Q: The target is ADP-ribosylation/crystallin J1, from bacteria: MSPTEDTLTLWRPVGPKELELIQQSGMRAFPPRLPDQPIFYPVLTEDYAIKIARDWNVPASGAGFVTRFEVKRDFIAKYDVQEAGGRSHLEYWIPAEDLDAFNAAIAGPIEVVRRFP

The starting binder is a nanobody: QVQLQESGGGLVQPGGSLRLSCAASGFTLYDDLMSWVRQAPGEGREWVSYIIPNSGKAYYARSVKGRFTIARDNVKNTLYLLMDSLKSDDTAVYYCARIQPGLFDFPEGYHWGQGTQVTVSS

In silico complex, binder last:
Amino acid sequence: MSPTEDTLTLWRPVGPKELELIQQSGMRAFPPRLPDQPIFYPVLTEDYAIKIARDWNVPASGAGFVTRFEVKRDFIAKYDVQEAGGRSHLEYWIPAEDLDAFNAAIAGPIEVVRRFP
Amino acid sequence: QVQLQESGGGLVQPGGSLRLSCAASGFTLYDDLMSWVRQAPGEGREWVSYIIPNSGKAYYARSVKGRFTIARDNVKNTLYLLMDSLKSDDTAVYYCARIQPGLFDFPEGYHWGQGTQVTVSS
Repeated sequence: MSPTEDTLTLWRPVGPKELELIQQSGMRAFPPRLPDQPIFYPVLTEDYAIKIARDWNVPASGAGFVTRFEVKRDFIAKYDVQEAGGRSHLEYWIPAEDLDAFNAAIAGPIEVVRRFP
Repeated sequence: QVQLQESGGGLVQPGGSLRLSCAASGFTLYDDLMSWVRQAPGEGREWVSYIIPNSGKAYYARSVKGRFTIARDNVKNTLYLLMDSLKSDDTAVYYCARIQPGLFDFPEGYHWGQGTQVTVSS
């Protein structure tokens, strides 16, 4: 049984620049998407976030970080779970223009739970 | 081989309409996340619209919402952008893009066409 019926735990892999911006928010919000990035994508498992951080963030920017946070279930229920190459790779696709509302639906702090290298 | 080829751009007066097409080969576009992206002169690329493969739900940038419509034709394996009420700010090269899930933050997750020019001029 879920410990809380009102939130869902999600993860997001980030590079150093995005982590710096999250820190500037007081660990409360993700930064806006770049103009050519239409989708903000939190993932449903830590292992999937670890894979992206290690295999993509580290080569791209020198470091990778896995963040973990809680989001209100009534907000996230508006979106479908998406498969990204298999049932072990589950994510949400949040439109970039919904990110302000997504940030407002985060319950508690965003935490760094893995660092790479 | 994944290939995307855009067409249908041109010169149009403000308030006019255009339909852009993107012919896809090497994959079934109905199964993938497809989008339109544009690049105005001297500017970076900005996303315009995308369509979710399973549900077919469409999303639009705030600047084009209500004026542009993204659509697909599975038989022709073609993506469309129907543009109405065009403004000078819509002047750009328009690219069709296939976006790989899980790699939205990385350039390697994006497959682009060559682009088609849209010019809105009075």

How does it sit?

A: With each chain numbered sequentially, the binder's CDR3 loop lies against target Ile39, Tyr41, Trp56 and Trp93 and forms salt bridges with two arginines. CDR1 and CDR2 also meet Trp93, while the binder's framework Trp47 forms a backbone hydrogen bond with target Pro35. All structures and changes in binding here are computed, not measured. Edited residues are always the binder's, and those they touch are the target's.

Q: Phe104 rests against target Ile39, Tyr41 and Trp93. After Phe104 to Asn, is binding tighter or weaker?

A: Weaker, by prediction. Asn keeps only Tyr41, so a small polar side chain probably suits this hydrophobic patch poorly. Phe stays.

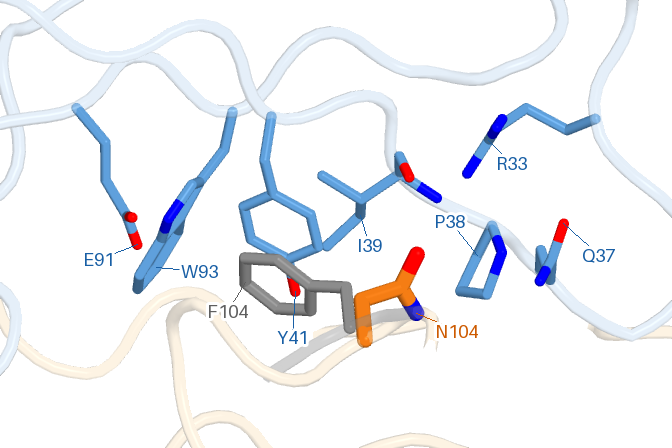
Phe104 to Asn near target Ile39, Tyr41 and Trp93, with the old side chain gray, the new orange and the target blue. These views use one predicted model apiece and draw its polar contacts as dashes; the discussion ignores those that don't recur across predictions.

Q: Binder Ile52 touches target Trp93, and Pro101 touches Ala84 and Trp93. If I introduce Ile52 to Gln and Pro101 to Ser, does binding go down?

A: Yes, predicted binding drops. Gln still reaches Trp93, but Ser does not, and binder Glu108 leaves target Trp56. Less nonpolar cover for Trp93 may be the cost, from either edit.

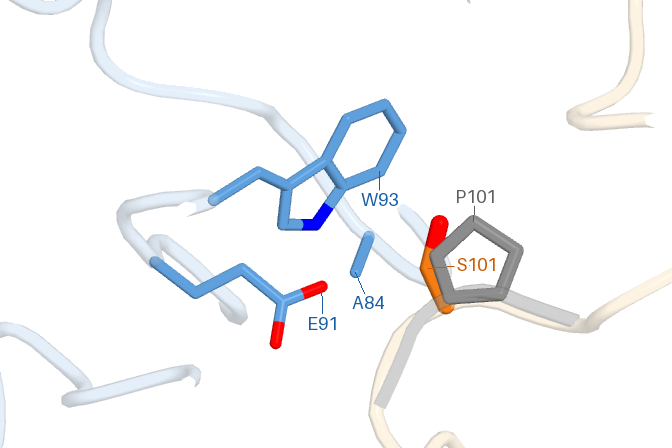
Pro101 to Ser beside target Ala84, Glu91 and Trp93.

Q: Would you keep or drop Pro101 to Ile alone, at that same contact?

A: Drop it; modelled binding suffers. Ile touches both Ala84 and Trp93, but binder Gly102 loses its backbone hydrogen bond to target Glu91. Proline's ring may hold the loop in shape.

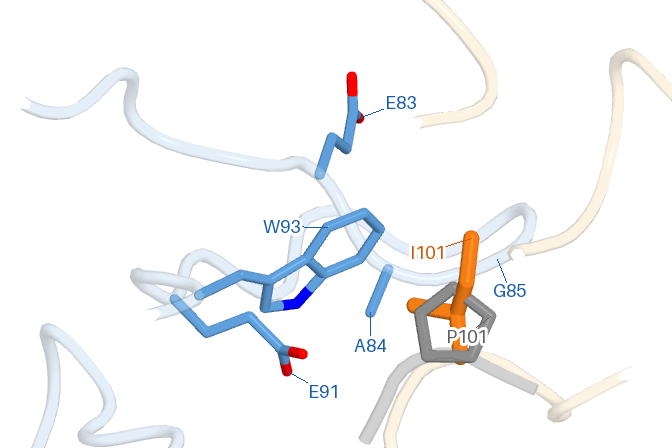
Pro101 to Ile near target Ala84, Glu91 and Trp93.

Q: Gly56 has no lasting target contact. Is the Gly56 to Asp variant worse than the best design so far?

A: No, it is predicted to be better, and it carries forward. Asp has no lasting contact either, so contacts don't explain the gain.

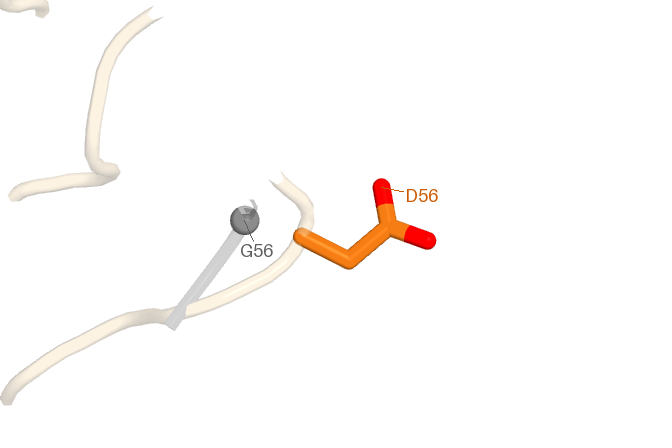
Gly56 to Asp, with no target residue close enough to draw.

Q: How does binding shift with Phe104 to Ile, against target Ile39, Tyr41 and Trp93?

A: It hardly shifts in the prediction, so the edit isn't adopted. Ile keeps all three contacts, and the backbone hydrogen bond to target Tyr41 passes from binder Gly102 to Asp105. Hydrophobic bulk seems sufficient here without an aromatic ring.

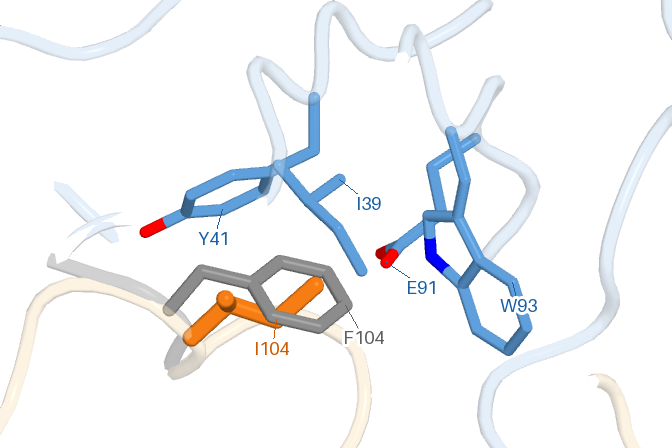
Phe104 to Ile among target Ile39, Tyr41 and Trp93.

Q: Binder Ile52 and Pro53 both lean on target Trp93. Is Ile52 to Phe with Pro53 to Arg likely to hurt?

A: No, binding is expected to stay about the same, and the pair is set aside. Both still touch Trp93, and hydrogen bonds form from Arg53 to the target's Glu83 backbone and from binder Tyr50 to the target's Pro38 backbone. The cost of stripping water from these groups may offset the new bonds.

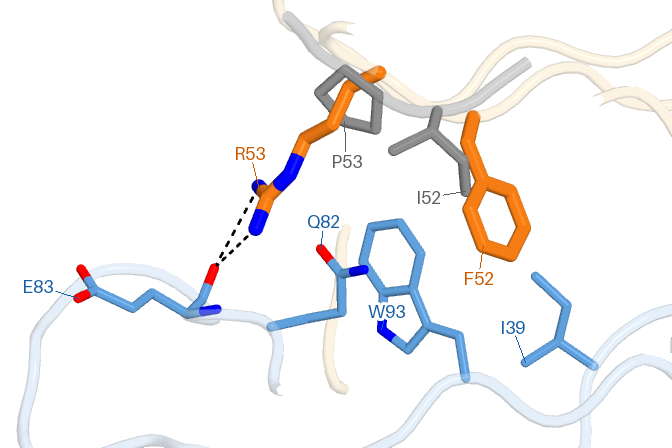
Ile52 to Phe and Pro53 to Arg near target Glu83 and Trp93.

Q: Pro101 meets target Ala84 and Trp93, and Leu103 meets Trp56. After Pro101 to Leu and Leu103 to Tyr, is binding tighter or weaker?

A: Much weaker, the prediction says. Both keep their partners, but binder Gly102 loses its hydrogen bond to target Tyr41 and Phe104 gains contacts with target Val43 and Ile52. The larger side chains may displace the loop.

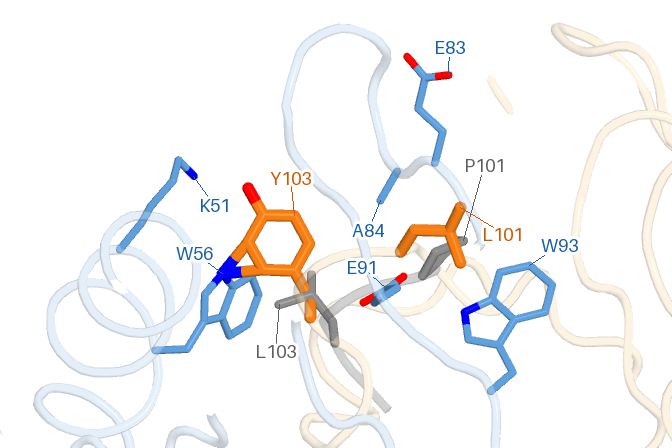
Pro101 to Leu and Leu103 to Tyr near target Trp56, Ala84 and Trp93.

Q: Suppose Pro53 to Arg, at target Trp93, comes with Gln100 to Gly, where Gln makes no stable contact. Does binding go down?

A: Yes, computed binding falls steeply. Arg again bonds to the Glu83 backbone and Gly makes no stable contact, but binder Pro101 slips off Trp93. Since Arg is tolerated in the earlier pairing, a loop loosened by glycine is a plausible cause.

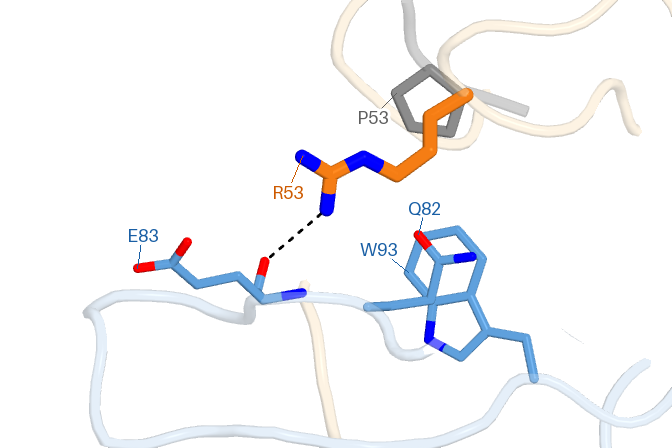
Pro53 to Arg beside target Gln82, Glu83 and Trp93.

Q: Binder Ile52 touches target Trp93, while Asp105 forms salt bridges with Arg12 and Arg33, near the like-charged Glu18. Would you keep Ile52 to Leu with Asp105 to Phe?

A: Drop it; predicted binding suffers badly. The binder can't be placed reliably, so its new contacts are unknown. Losing the charge that pairs with both arginines is the likeliest cause, though that edit isn't isolated.

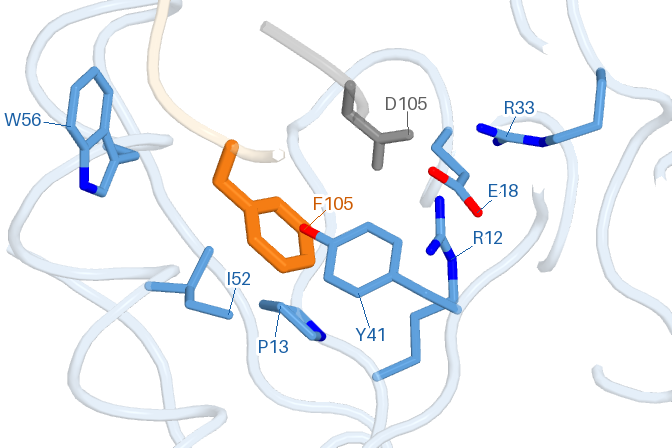
Asp105 to Phe, laid onto the earlier design's pose, near target Arg12, Glu18 and Arg33.

Q: Phe106 nestles against the target's helical Ile52, Trp56, Asn57 and Ala60. Is Phe106 to Val worse than the best design so far?

A: Yes, far worse as modelled. Val only grazes Trp56 and Ala60, and seems too short to fill the space the ring occupies.

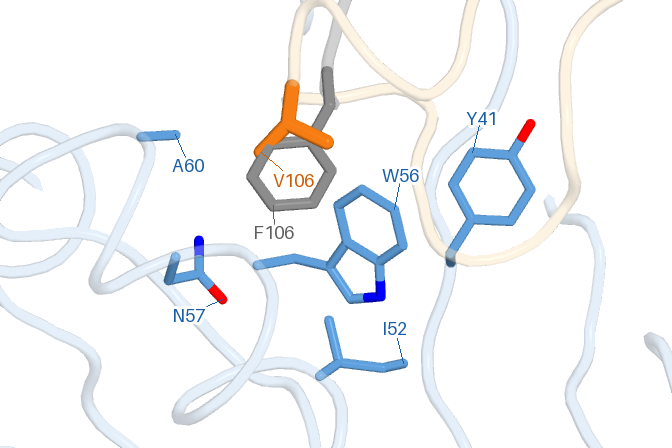
Phe106 to Val near target Ile52, Trp56, Asn57 and Ala60.

Q: Pro53 touches target Trp93, Ile99 now just brushes Pro38, and Phe104 covers Ile39, Tyr41 and Trp93. How does binding shift with Pro53 to Arg, Ile99 to Leu and Phe104 to Ile?

A: It shifts upward in the prediction, and all three carry forward. Those contacts persist, Arg53 adds hydrogen bonds to target Gln82 and the Glu83 backbone, and binder Asp105 takes over the backbone bond to Tyr41 from Gly102. The added polar contacts may help, but no single edit can take the credit.

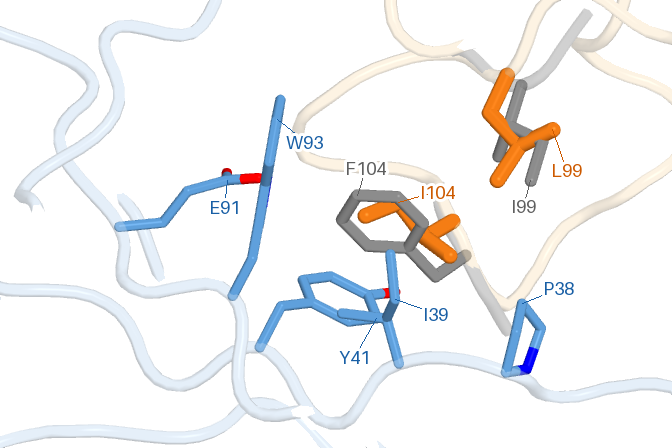
Phe104 to Ile and Ile99 to Leu near target Pro38, Ile39, Tyr41 and Trp93.

Q: Leu103 and Glu108 both lie against target Trp56. Is Leu103 to Phe with Glu108 to Asp likely to hurt?

A: Yes, it is expected to hurt a lot. Phe still touches Trp56, but the shorter Asp loses contact, and binder Asp105 loses its bond to target Tyr41. Crowding by the ring, lost reach, or both could be responsible.

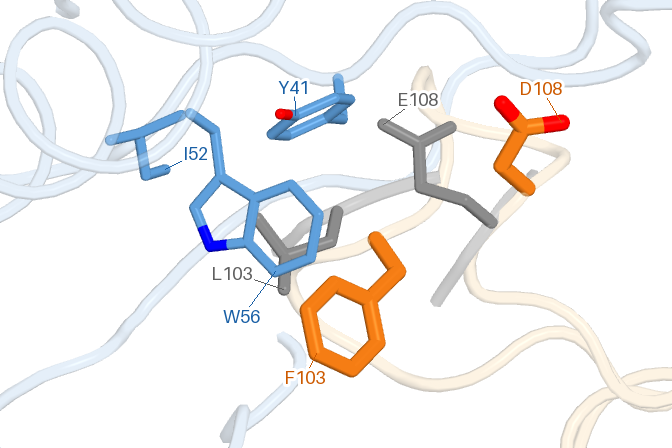
Leu103 to Phe and Glu108 to Asp near target Tyr41, Ile52 and Trp56.

Q: Tyr59 rests on target Pro95, and Asp105 engages Tyr41 and both arginines. After Tyr59 to Gln and Asp105 to Leu, is binding tighter or weaker?

A: Far weaker, by prediction, with no trustworthy arrangement of the complex. As with Phe, a hydrophobic residue at 105 cannot form the salt bridges, which may explain it; losing Tyr59 could also contribute.

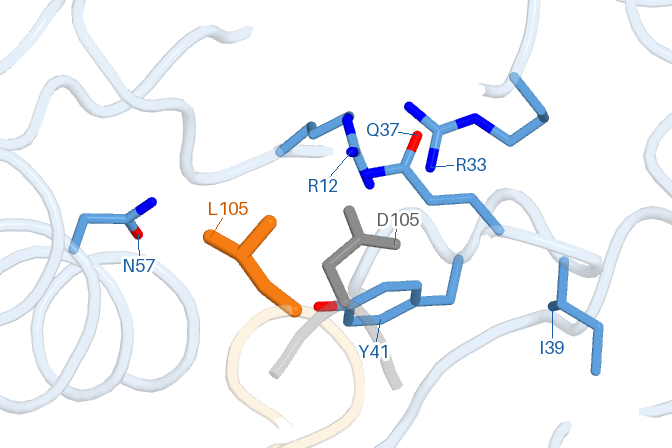
Asp105 to Leu, laid onto the earlier design's pose, near target Arg12, Arg33 and Tyr41.

Q: Arg53, Pro101 and Ile104 all meet target Trp93, among other partners. If I introduce Arg53 to Met, Pro101 to Trp and Ile104 to Val, does binding go down?

A: Yes, modelled binding drops sharply. Met has no lasting contact, Trp101 moves to target Gly85, and Val keeps only Ile39 and Tyr41. All three leave Trp93, which probably costs more than binder Leu99 recovers by reaching it.

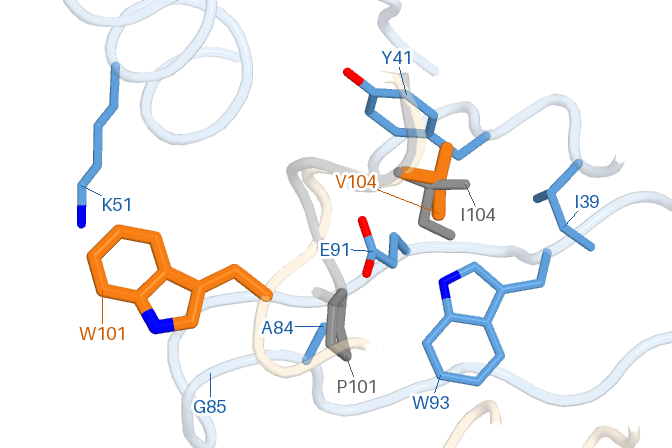
Pro101 to Trp and Ile104 to Val near target Ile39, Tyr41, Gly85 and Trp93.

Q: Leu99 skims target Pro38, the Gly102 backbone bonds to Glu91, and Leu103 touches Trp56. Would you keep Leu99 to Met, Gly102 to Arg and Leu103 to Gln?

A: Drop them; computed binding suffers greatly. Met settles on Pro38 and Gln stays on Trp56, while Arg trades Glu91 for Tyr48 and a bond to the Ala84 backbone. Binder Asp105 loses its Tyr41 bond and Glu108 leaves Trp56, suggesting a distorted loop.

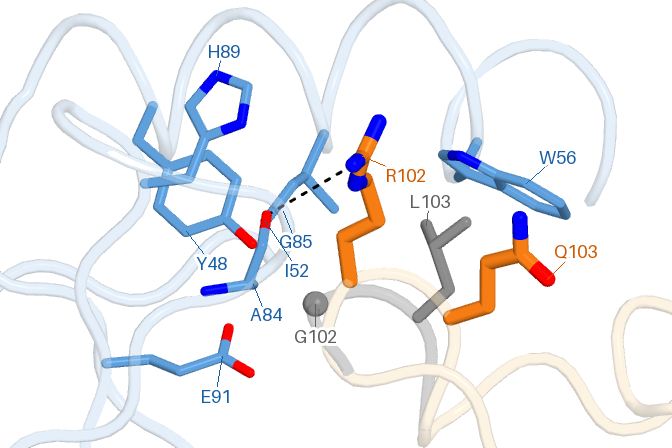
Gly102 to Arg and Leu103 to Gln near target Tyr48, Trp56, Ala84 and Glu91.

Q: Leu33 contacts target Ile39 and Trp93, and Leu103 contacts Trp56. Is Leu33 to Phe with Leu103 to Asn worse than the best design so far?

A: Yes, it is predicted to be much worse. Phe keeps only Trp93, and although Asn still meets Trp56, the loop's backbone bonds to target Glu91 and Tyr41 disappear. Extra bulk at 33 or polarity at 103 may unsettle the fit.

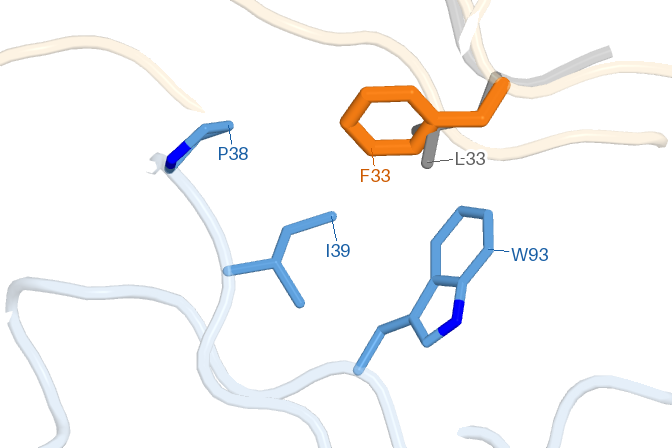
Leu33 to Phe beside target Pro38, Ile39 and Trp93.

Q: Tyr50 lies on target Pro38 and Ile39, and binder Ile52 on Trp93. How does binding shift with Tyr50 to Val and Ile52 to Phe?

A: Upward, as modelled, and both are kept. Val retains Pro38, Phe spans Ile39 and Trp93, and binder Trp47 gains target Gln37. The smaller residue at 50 may make room for the ring at 52.

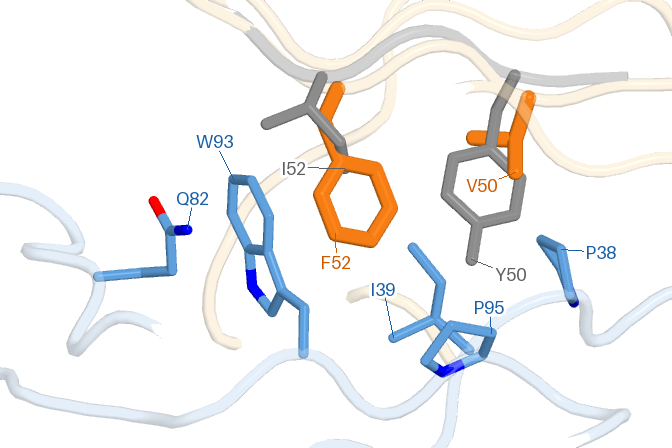
Tyr50 to Val and Ile52 to Phe near target Pro38, Ile39 and Trp93.

Q: Pro101 still sits against target Ala84 and Trp93. Is Pro101 to Val likely to hurt?

A: Yes, weaker binding is expected. Val keeps both contacts, but binder Asp105 loses its backbone bond to target Tyr41, again suggesting that proline shapes the loop.

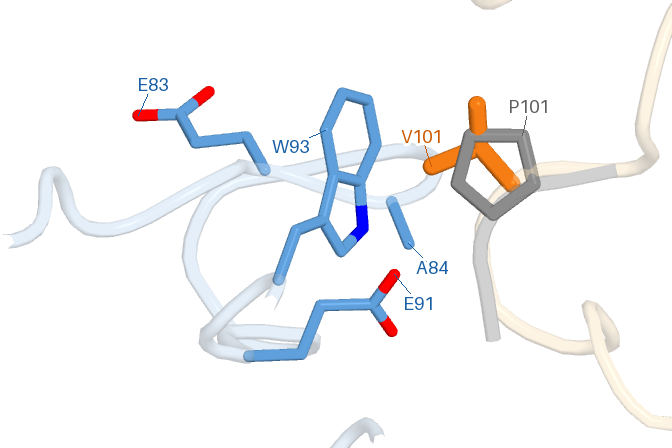
Pro101 to Val near target Ala84, Glu91 and Trp93.

Q: Which design is best overall?

A: The one carrying Tyr50 to Val, Ile52 to Phe, Pro53 to Arg, Gly56 to Asp, Ile99 to Leu and Phe104 to Ile. It is predicted to bind far better than the start, with a confidently modelled interface: QVQLQESGGGLVQPGGSLRLSCAASGFTLYDDLMSWVRQAPGEGREWVSVIFRNSDKAYYARSVKGRFTIARDNVKNTLYLLMDSLKSDDTAVYYCARLQPGLIDFPEGYHWGQGTQVTVSS

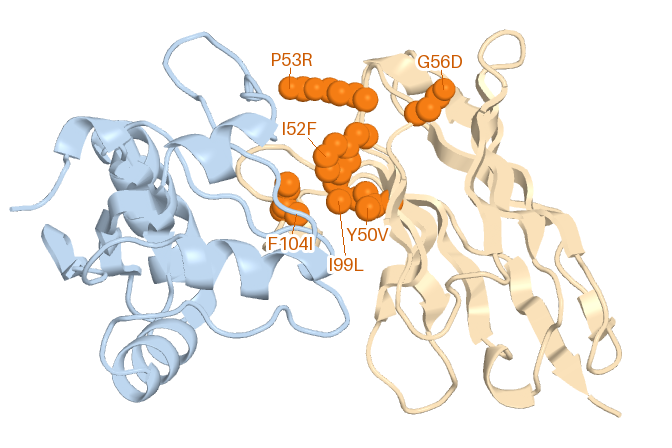
The final complex, with the target pale blue, the binder pale orange and the changed side chains as orange spheres.

Q: What does this target want from a binder?

A: In CDR3, the predictions favor Asp105 facing target Arg12 and Arg33, a large ring at 106 against the Trp56 helix, and Ile or Phe at 104 on Ile39, Tyr41 and Trp93. They also favor keeping binder Pro101, Gly102 and Leu103, though the last two change only alongside other edits.

Around target Trp93, they favor binder Leu33, Phe52 paired with a small Val50, and a hydrogen-bonding Arg53 in company with Leu99 and Ile104. Binder Asp56 helps for no visible reason. They argue against replacing Pro101, making 104 small and polar, making 105 hydrophobic or shrinking 106. Keeping a side-chain contact often seems insufficient when the loop gives up a backbone hydrogen bond without gaining another.